The target is a DUF1161 domain-containing protein from Pseudomonadota, and the sequence shown may be just one domain of it.

Target sequence: MKKVLFAAGLMALAGSTFAAAKDCETLKSEIDAKIQAKGASSYTLEIVDKGSVTDRQVVGTCDGGTKEIVYQRN

The binder is an antibody Fv that starts as: VH: EVQLVESGGGLVQPGGSLRLSCAASGFTNSNKEMHWVRQAPGKGLEWVASISPLLGLTYYADSVKGRFTISADTSKNTAYLQMNSLRAEDTAVYYCARDDSPGPILLLALAYWGQGTLVTVSS VL: DIQMTQSPSSLSASVGDRVTITCRASQSIYNYLAWYQQKPGKAPKLLIYSASSLQSGVPSRFSGSRSGTDFTLTISSLQPEDFATYYCQQGFGAPLTFGQGTKVEIK

Backbone model:
């Protein structure tokens, strides 16, 4: 029974694939709530295709890793 | 490999000042938050201060607000805690700690801790 | 401020026992909760991040779970090296807050 190898492989990917599997609007709403809870008030969040924006900081990955959420202070 | 080293602790009289340093090495992302957490002898963990380069914000516990200042020098990969108007209740081991989640920069888990530096405030 | 109410404050258990420690957040913190182990004279060690994700190098007998604002750390079979104090910590909002700690003593 080779189940241990599958579990080890899944555990190695779980952190990154778990975050990437979330739909972008849900993740954006969560990130927005967190930034607000940390006291920031003047910023923008935008859902973009992965790698399409290089002048802003990536703060989330979503929709199976095909998109990201980028952050900018206003 | 990632490493955090605190320094600057010592014995100081009430009303005095100390500056703690936290030298970081092996980190690849300068936008991750840096934190100071203290522990008085025989007591639990108490968060003291944080700096978020991403958000451009600093944060302080109510117990230290107005007396302590957190700052960072990204060119030296070093965070600082300036402690003024020290009181006996500030006596503690001071740890610096840093988020090192491999995912999005806003995942906060303090994966790296220094060994701590002791601050004793006594007459 | 987000309060973390941790319980129990201490417990005694035997090697092999299943041990559970709980934290309750005073408001939603999503999954932004971490668990730490601290042994005397040492810095805290991260065990669990994002409520249920096991940190690299941590034994699989440790696990974390979430139900709403209730969070649980479980040690499925307590070992002698698990004698320590455990803390939860929320990282959702500022200020960061820790639970009061749970001292686990081996009988």
């Amino acid at each position: 029974m080779k189940k241990v190898l599958f579990a080890a492989g899944l555990m190695a990917l779980a952190g990154s694939t778990f975050a990437a599997a979330k739909d972008c609007e849900t993740l954006k709403s969560e990130i927005d709530a967190k930034i607000q809870a940390k006291g920031a008030s003047s910023y923008t969040l935008e859902i973009v295709d992965k790698g399409s924006v290089t002048d802003r900081q990536v703060v989330g990955t979503c929709d199976g890793g095909t998109k990201e959420i980028v952050y900018q202070r206003n | 490999e990632v490493q955090l080293v605190e320094s600057g602790g010592g014995l100081v009289q009430p009303g005095g000042s100390l500056r703690l340093s936290c030298a970081a090495s092996g980190f690849t992302n300068s936008n991750k938050e840096m934190h100071w957490v203290r522990q008085a002898p025989g007591k639990g963990l108490e968060w003291v201060a944080s700096i978020s380069p991403l958000l451009g914000l600093t944060y302080y516990a109510d117990s230290v607000k107005g007396r302590f200042t957190i700052s960072a020098d990204t060119s030296k990969n070093t965070a600082y805690l300036q402690m003024n108007s020290l009181r006996a209740e500030d006596t503690a081991v001071y740890y610096c700690a840093r988020d090192d989640s491999p995912g999005p920069i806003l995942l906060l888990a303090l994966a790296y801790w220094g060994q701590g530096t002791l601050v004793t405030v006594s007459s | 401020d987000i309060q973390m109410t941790q319980s129990p404050s201490s417990l005694s258990a035997s090697v092999g026992d299943r041990v559970t420690i709980t934290c309750r957040a005073s408001q939603s913190i999503y999954n932004y909760l971490a668990w730490y182990q601290q042994k005397p004279g040492k810095a805290p060690k991260l065990l669990i991040y994002s409520a249920s994700s096991l940190q690299s190098g941590v034994p699989s007998r440790f696990s974390g779970s979430r139900s709403g604002t209730d969070f649980t750390l479980t040690i499925s079979s307590l070992q002698p090296e698990d004698f320590a104090t455990y803390y939860c910590q929320q990282g959702f909002g500022a200020p960061l807050t820790f639970g009061q700690g749970t001292k686990v003593e081996i009988k």

The site on the target spans a helical stretch from E30 to K38, the loop residues G39 and A40, and a strand surface that includes Q57 to G60, Y71 and R73. Numbering is sequential along each chain rather than by an antibody scheme. All structures and binding changes here are computed predictions, not measurements.

## Design 1

Q: Light-chain N31 has no steady contact with the target. Does binding survive the replacement N31S intact?

A: Yes, predicted binding is about the same. Serine makes no steady contact either, which probably explains the tolerance, although heavy-chain L54 loses its backbone hydrogen bond to target R73. The starting design remains the best design so far.

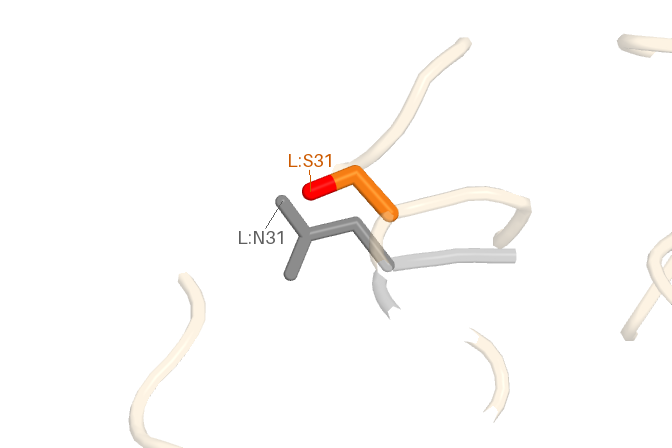
Light-chain N31S, with no target residue near enough to draw; close-ups show old side chains in gray, new ones in orange and target residues in blue. Each close-up shows one of several predicted models, with close polar atoms joined by dashes; some don't hold up in repeat predictions, and the text doesn't count them.

## Design 2

Q: Heavy-chain L54 lies against target Q57 and Y71, its backbone bonded to R73. Heavy-chain Y59 rests on target K38 and hydrogen-bonds to its backbone. How would binding shift with L54I and Y59I?

A: It is predicted to weaken, so neither is kept. I54 touches only Q57, and I59 meets K38 without the hydrogen bond. New backbone bonds from heavy-chain L55 and G56 apparently do not compensate, though either replacement could be responsible.

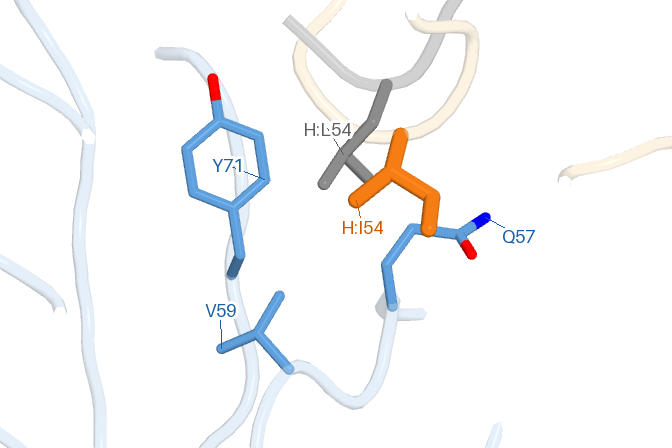
Heavy-chain L54I beside target Q57, V59 and Y71.

## Design 3

Q: Light-chain Y30 sits against target E30 and A33. What does Y30F do to affinity?

A: It leaves predicted affinity about where it was and is not adopted. Phenylalanine keeps both contacts, suggesting that the ring does the packing and the hydroxyl is dispensable.

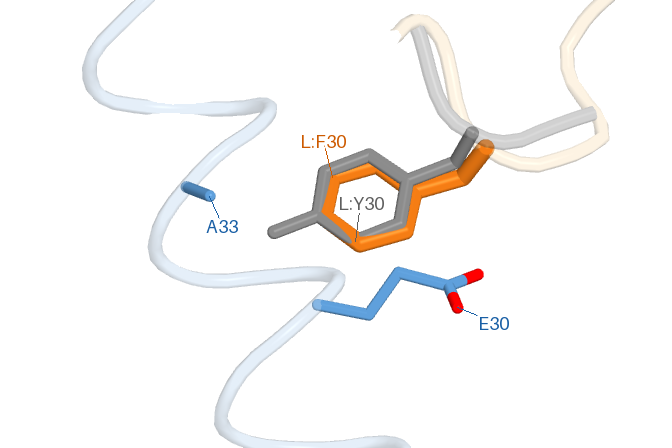
Light-chain Y30F beside target E30 and A33.

## Design 4

Q: Heavy-chain I105 touches target Q57 and V59. Light-chain Y32 lies across target E30 and K34, hydrogen-bonding to E30. Does binding survive I105V and Y32L intact?

A: No, modelled binding weakens, and the pair is dropped. V105 retains only V59 and L32 only K34, while heavy-chain P104 and L106 each lose some strand contact. Smaller side chains probably cover the site less well, and leucine has no hydroxyl to offer E30.

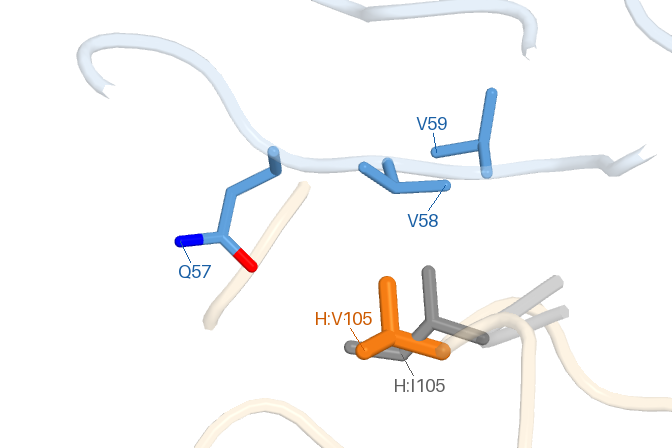
Heavy-chain I105V with target Q57, V58 and V59.

## Design 5

Q: Heavy-chain L54 contacts target Q57, Y71 and R73. How would binding shift with L54P alone?

A: It is expected to weaken, so leucine stays. Proline keeps only Q57, the binder shifts, and heavy-chain Y59 loses its hydrogen bond to target K38. Like isoleucine in design 2, proline misses Y71, suggesting that leucine's shape and reach suit this surface.

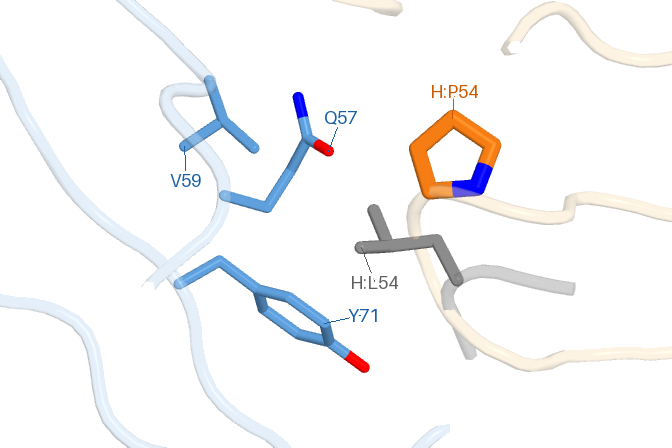
Heavy-chain L54P with target Q57, V59 and Y71.

## Design 6

Q: Heavy-chain L57 covers target G39 and A40, and light-chain Y30 covers target E30 and A33. What do L57G and Y30I do to affinity?

A: They reduce predicted affinity and are discarded. Glycine has no side chain to lay on the loop, and I30 misses A33. The binder shifts, gaining some contacts but lifting heavy-chain P104 off the strand. Lost packing at either replaced position could explain the decline.

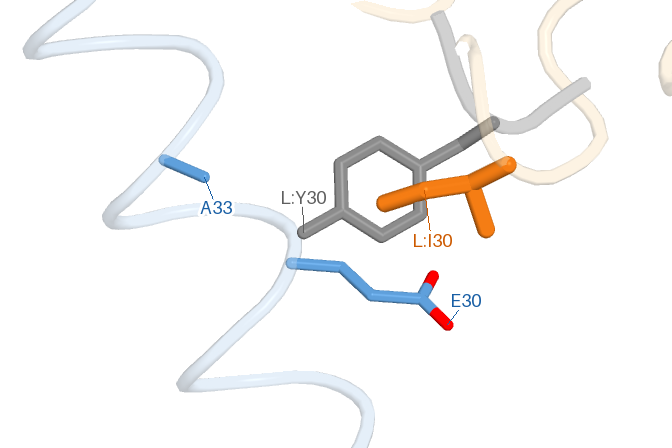
Light-chain Y30I beside target E30 and A33.

## Design 7

Q: Heavy-chain I105 meets target Q57 and V59, while light-chain Y30 meets target E30 and A33. Does binding come through I105L and Y30A intact?

A: No, it weakens in the prediction, and neither is kept. L105 holds both contacts and adds a backbone bond to V59, but the alanine only grazes E30. Losing the ring is a plausible cause, although heavy-chain P104 also loses its packing and L54 its bond to target R73.

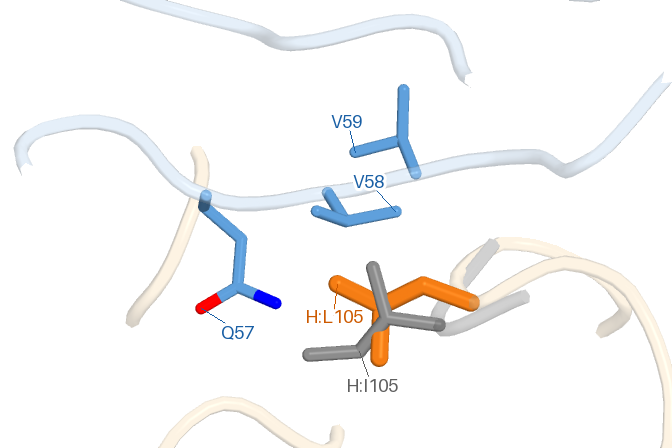
Heavy-chain I105L with target Q57, V58 and V59.

## Design 8

Q: Heavy-chain Y59 holds target K38 through packing and a hydrogen bond, and heavy-chain P104 rests on target V59 and G60. How would binding respond to Y59D and P104V?

A: It is predicted to weaken, so the starting design stands. Both new residues scarcely reach their partners, and light-chain A94 loses its backbone bond to target A37. Aspartate complements lysine in charge but seems too short here, while valine may loosen a loop that proline holds in shape.

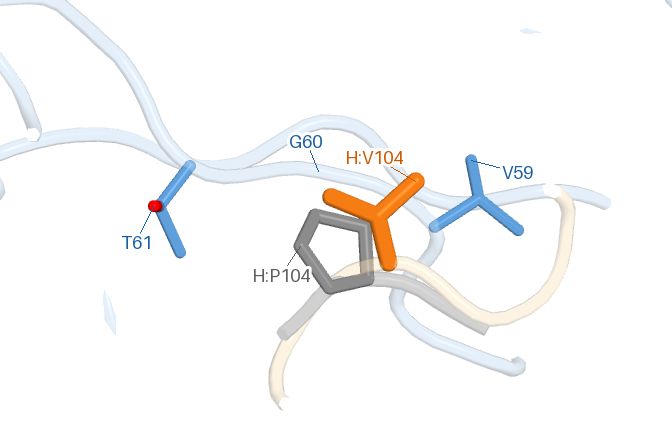
Heavy-chain P104V beside target V59, G60 and T61.

## Design 9

Q: Heavy-chain I105 lies against target Q57 and V59, and heavy-chain L108 just brushes target K34. What do I105P and L108D do to affinity?

A: They raise predicted affinity, giving a new best design so far. D108 forms salt bridges with target K34 and K38, which lie one helical turn apart and can share a carboxylate. P105 only skims the strand, and heavy-chain P104 and L106 lose some packing. The salt bridges are the likelier source of the gain, though neither replacement is tested alone.

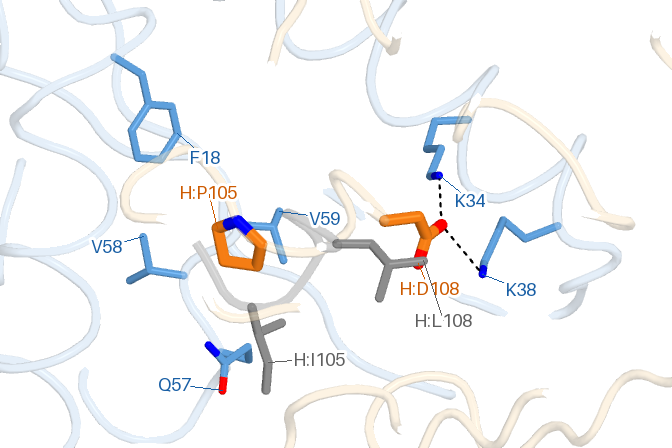
Heavy-chain I105P and L108D with target F18, K34, K38 and Q57 to V59.

## Design 10

Q: Heavy-chain G103 has no steady target contact, and light-chain Y30 touches target E30 and A33. Does binding survive G103S and Y30W intact?

A: Yes, computed binding roughly matches design 9, which stays in place. S103 finds no steady partner, and W30 touches E30 but not A33. Together with design 3, this suggests that the position accepts various aromatic rings.

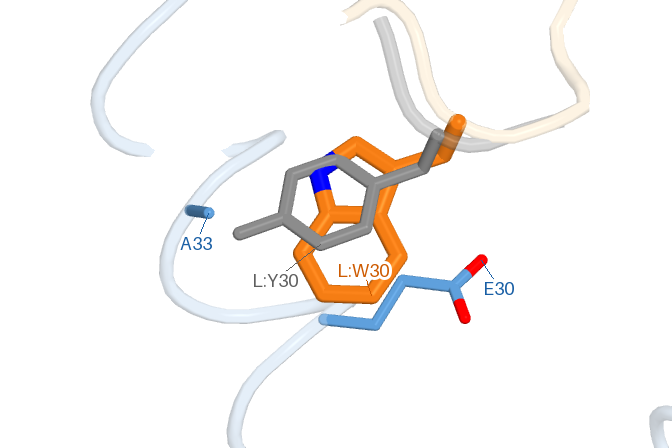
Light-chain Y30W beside target E30 and A33.

## Design 11

Q: Heavy-chain L106 rests on target I35 and bonds through its backbone to K34, which light-chain Y32 also touches. How would binding shift with L106V and Y32E?

A: It is expected to weaken, and both are dropped. E32 adds a salt bridge to K34, while V106 keeps the backbone bond but no longer reaches I35. With heavy-chain D108 already paired to K34, another acid may add too little to offset the lost ring or hydrophobic contact.

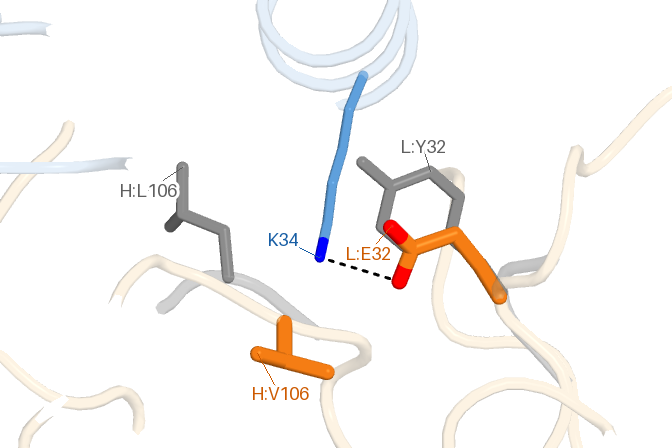
Heavy-chain L106V and light-chain Y32E around target K34, with the old binder laid onto the new pose.

## Design 12

Q: Heavy-chain L54 contacts target Q57, Y71 and R73, and heavy-chain D108 bridges target K34 and K38. What do L54K and D108Y do to affinity?

A: They reduce predicted affinity greatly and are discarded. The binder cannot be placed reliably, so its new contacts are unknown. Tyrosine cannot form the salt bridges, and lysine would bring positive charge near R73; either or both may contribute.

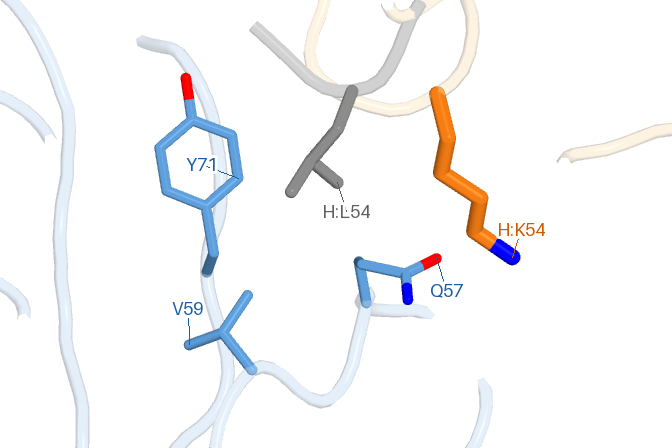
Heavy-chain L54K with target Q57, V59 and Y71.

## Design 13

Q: Heavy-chain K32 makes no steady target contact, while heavy-chain L57 covers target G39 and A40. Does binding survive K32Y and L57K intact?

A: Yes, and it is predicted to improve, making this the best design so far. K57 keeps the packing and hydrogen-bonds to the backbone of G39, while the new tyrosine has no steady partner. Heavy-chain N29 gains a hydrogen bond to target Q57, and heavy-chain L55 reaches target I35. These contacts may explain the gain, but neither replacement can be credited alone.

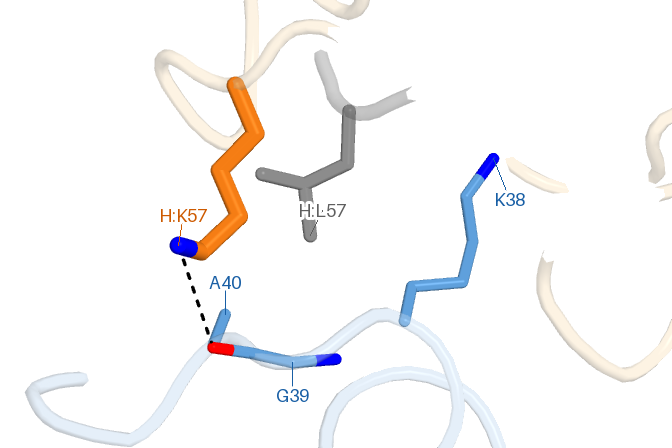
Heavy-chain L57K beside target K38, G39 and A40.

## Design 14

Q: Light-chain N31 now grazes target K22. How would binding shift with N31S in this setting?

A: Predicted binding hardly shifts, and asparagine stays. Serine has no steady contact, so the glancing touch on K22 probably matters little.

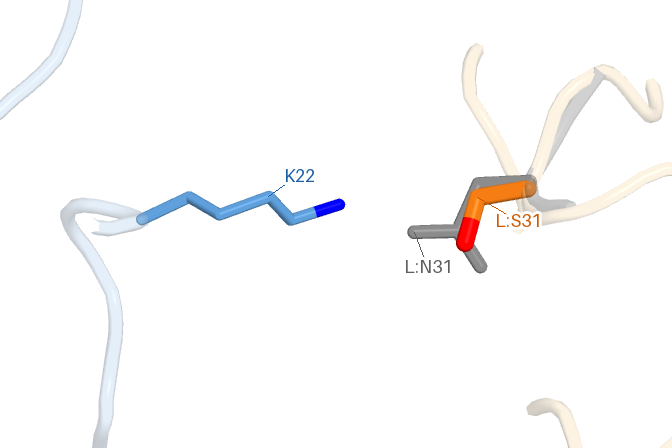
Light-chain N31S near target K22.

## Design 15

Q: Heavy-chain K57 covers target G39 and A40 and bonds to the G39 backbone, while heavy-chain G103 has no steady partner. What do K57L and G103Y do to affinity?

A: They leave modelled affinity about the same and are not adopted. L57 touches only A40, Y103 makes no steady contact, and heavy-chain L55 loses target I35. Unless Y103 compensates indirectly, the lysine's hydrogen bond seems dispensable, which cautions against crediting it for design 13.

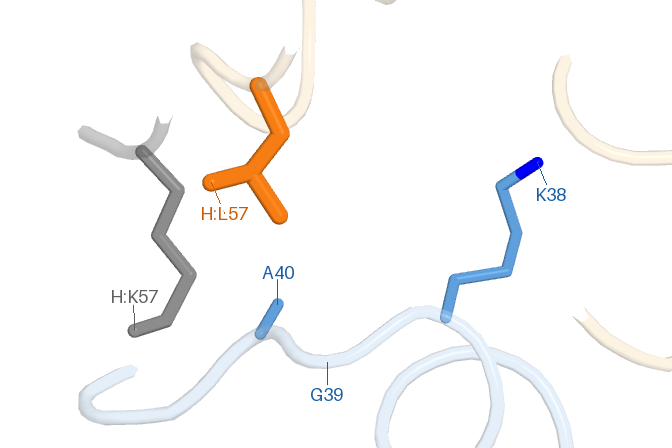
Heavy-chain K57L beside target K38, G39 and A40.

## Design 16

Q: Heavy-chain N29 hydrogen-bonds to target Q57, and light-chain S52 brushes target F18. Does binding survive N29S and S52K intact?

A: Yes, predicted binding holds, and design 13 stands. S29 only grazes Q57, and K52 has no steady contact. The lost bond may matter little because other binder residues still engage Q57.

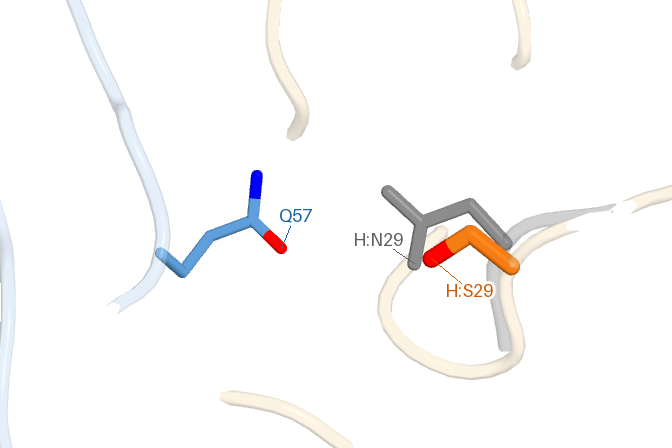
Heavy-chain N29S beside target Q57.

## Design 17

Q: Light-chain S50 has no steady target contact. How would binding shift with S50E?

A: It is expected to stay about the same, so serine remains. Glutamate finds no steady partner either, suggesting that negative charge does little without a positive group in reach.

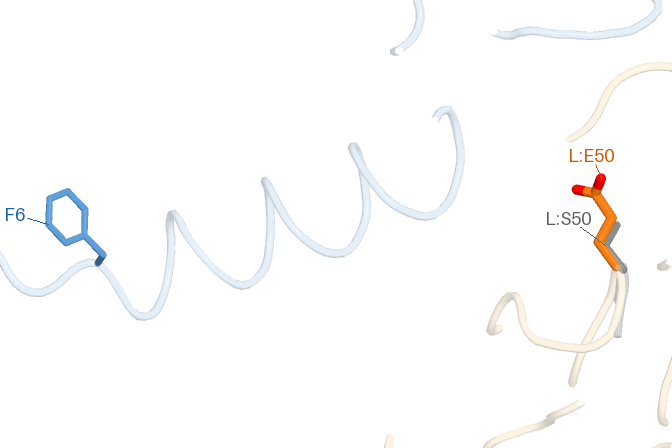
Light-chain S50E with target F6.

## Design 18

Q: Light-chain P95, in that chain's third binding loop, makes no steady target contact. What does P95L do to affinity?

A: It raises predicted affinity and is kept. Leucine has no steady contact either, so the contacts do not explain the gain. Removing proline's backbone constraint might let the loop settle differently.

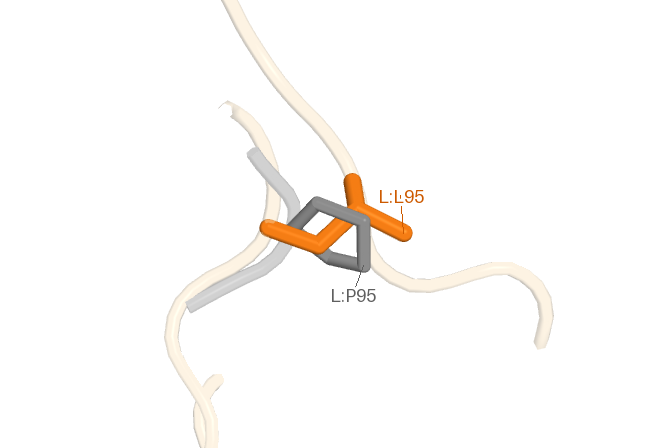
Light-chain P95L, with no target residue near enough to draw.

## What the target wants

Design 18 is the overall best, with a confidently modelled interface and predicted binding far better than at the start. It carries heavy-chain K32Y, L57K, I105P and L108D, plus light-chain P95L.

Final sequence: VH: EVQLVESGGGLVQPGGSLRLSCAASGFTNSNYEMHWVRQAPGKGLEWVASISPLLGKTYYADSVKGRFTISADTSKNTAYLQMNSLRAEDTAVYYCARDDSPGPPLLDALAYWGQGTLVTVSS VL: DIQMTQSPSSLSASVGDRVTITCRASQSIYNYLAWYQQKPGKAPKLLIYSASSLQSGVPSRFSGSRSGTDFTLTISSLQPEDFATYYCQQGFGALLTFGQGTKVEIK

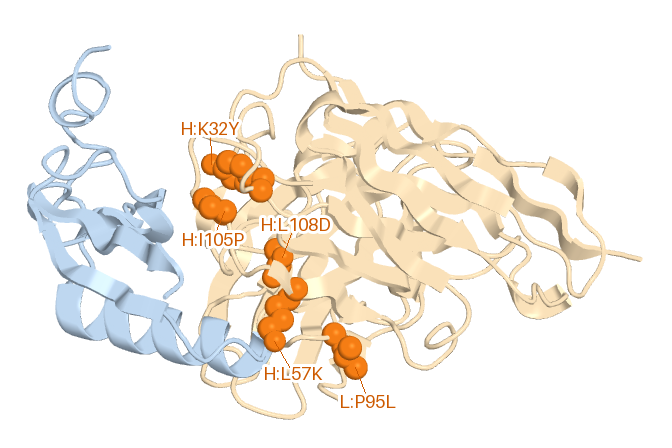
The final complex, with the target in pale blue, the binder in pale orange and side chains that differ from the start as orange spheres.

At the target's helix, the predictions favor an acid at heavy-chain 108, where aspartate reaches both K34 and K38. Around it they favor substantial side chains: heavy-chain L106 against target I35, heavy-chain Y59 against K38, light-chain Y32 and F92 against K34, and an aromatic ring at light-chain 30 beside target E30.

Across the strands and loop, they favor heavy-chain L54 on target Q57 and Y71, heavy-chain L55 between helix and strand, and heavy-chain P104 on target V59. Lysine or leucine at heavy-chain 57 covers target A40, and leucine is favored at light-chain 95 despite lacking a steady contact.

Most unfavorable replacements come in pairs, so individual blame is uncertain. Still, the predictions argue against replacing heavy-chain L54 or D108, shrinking the side chains that cover the site, or trading a well-placed tyrosine for an acid merely because a target lysine is near.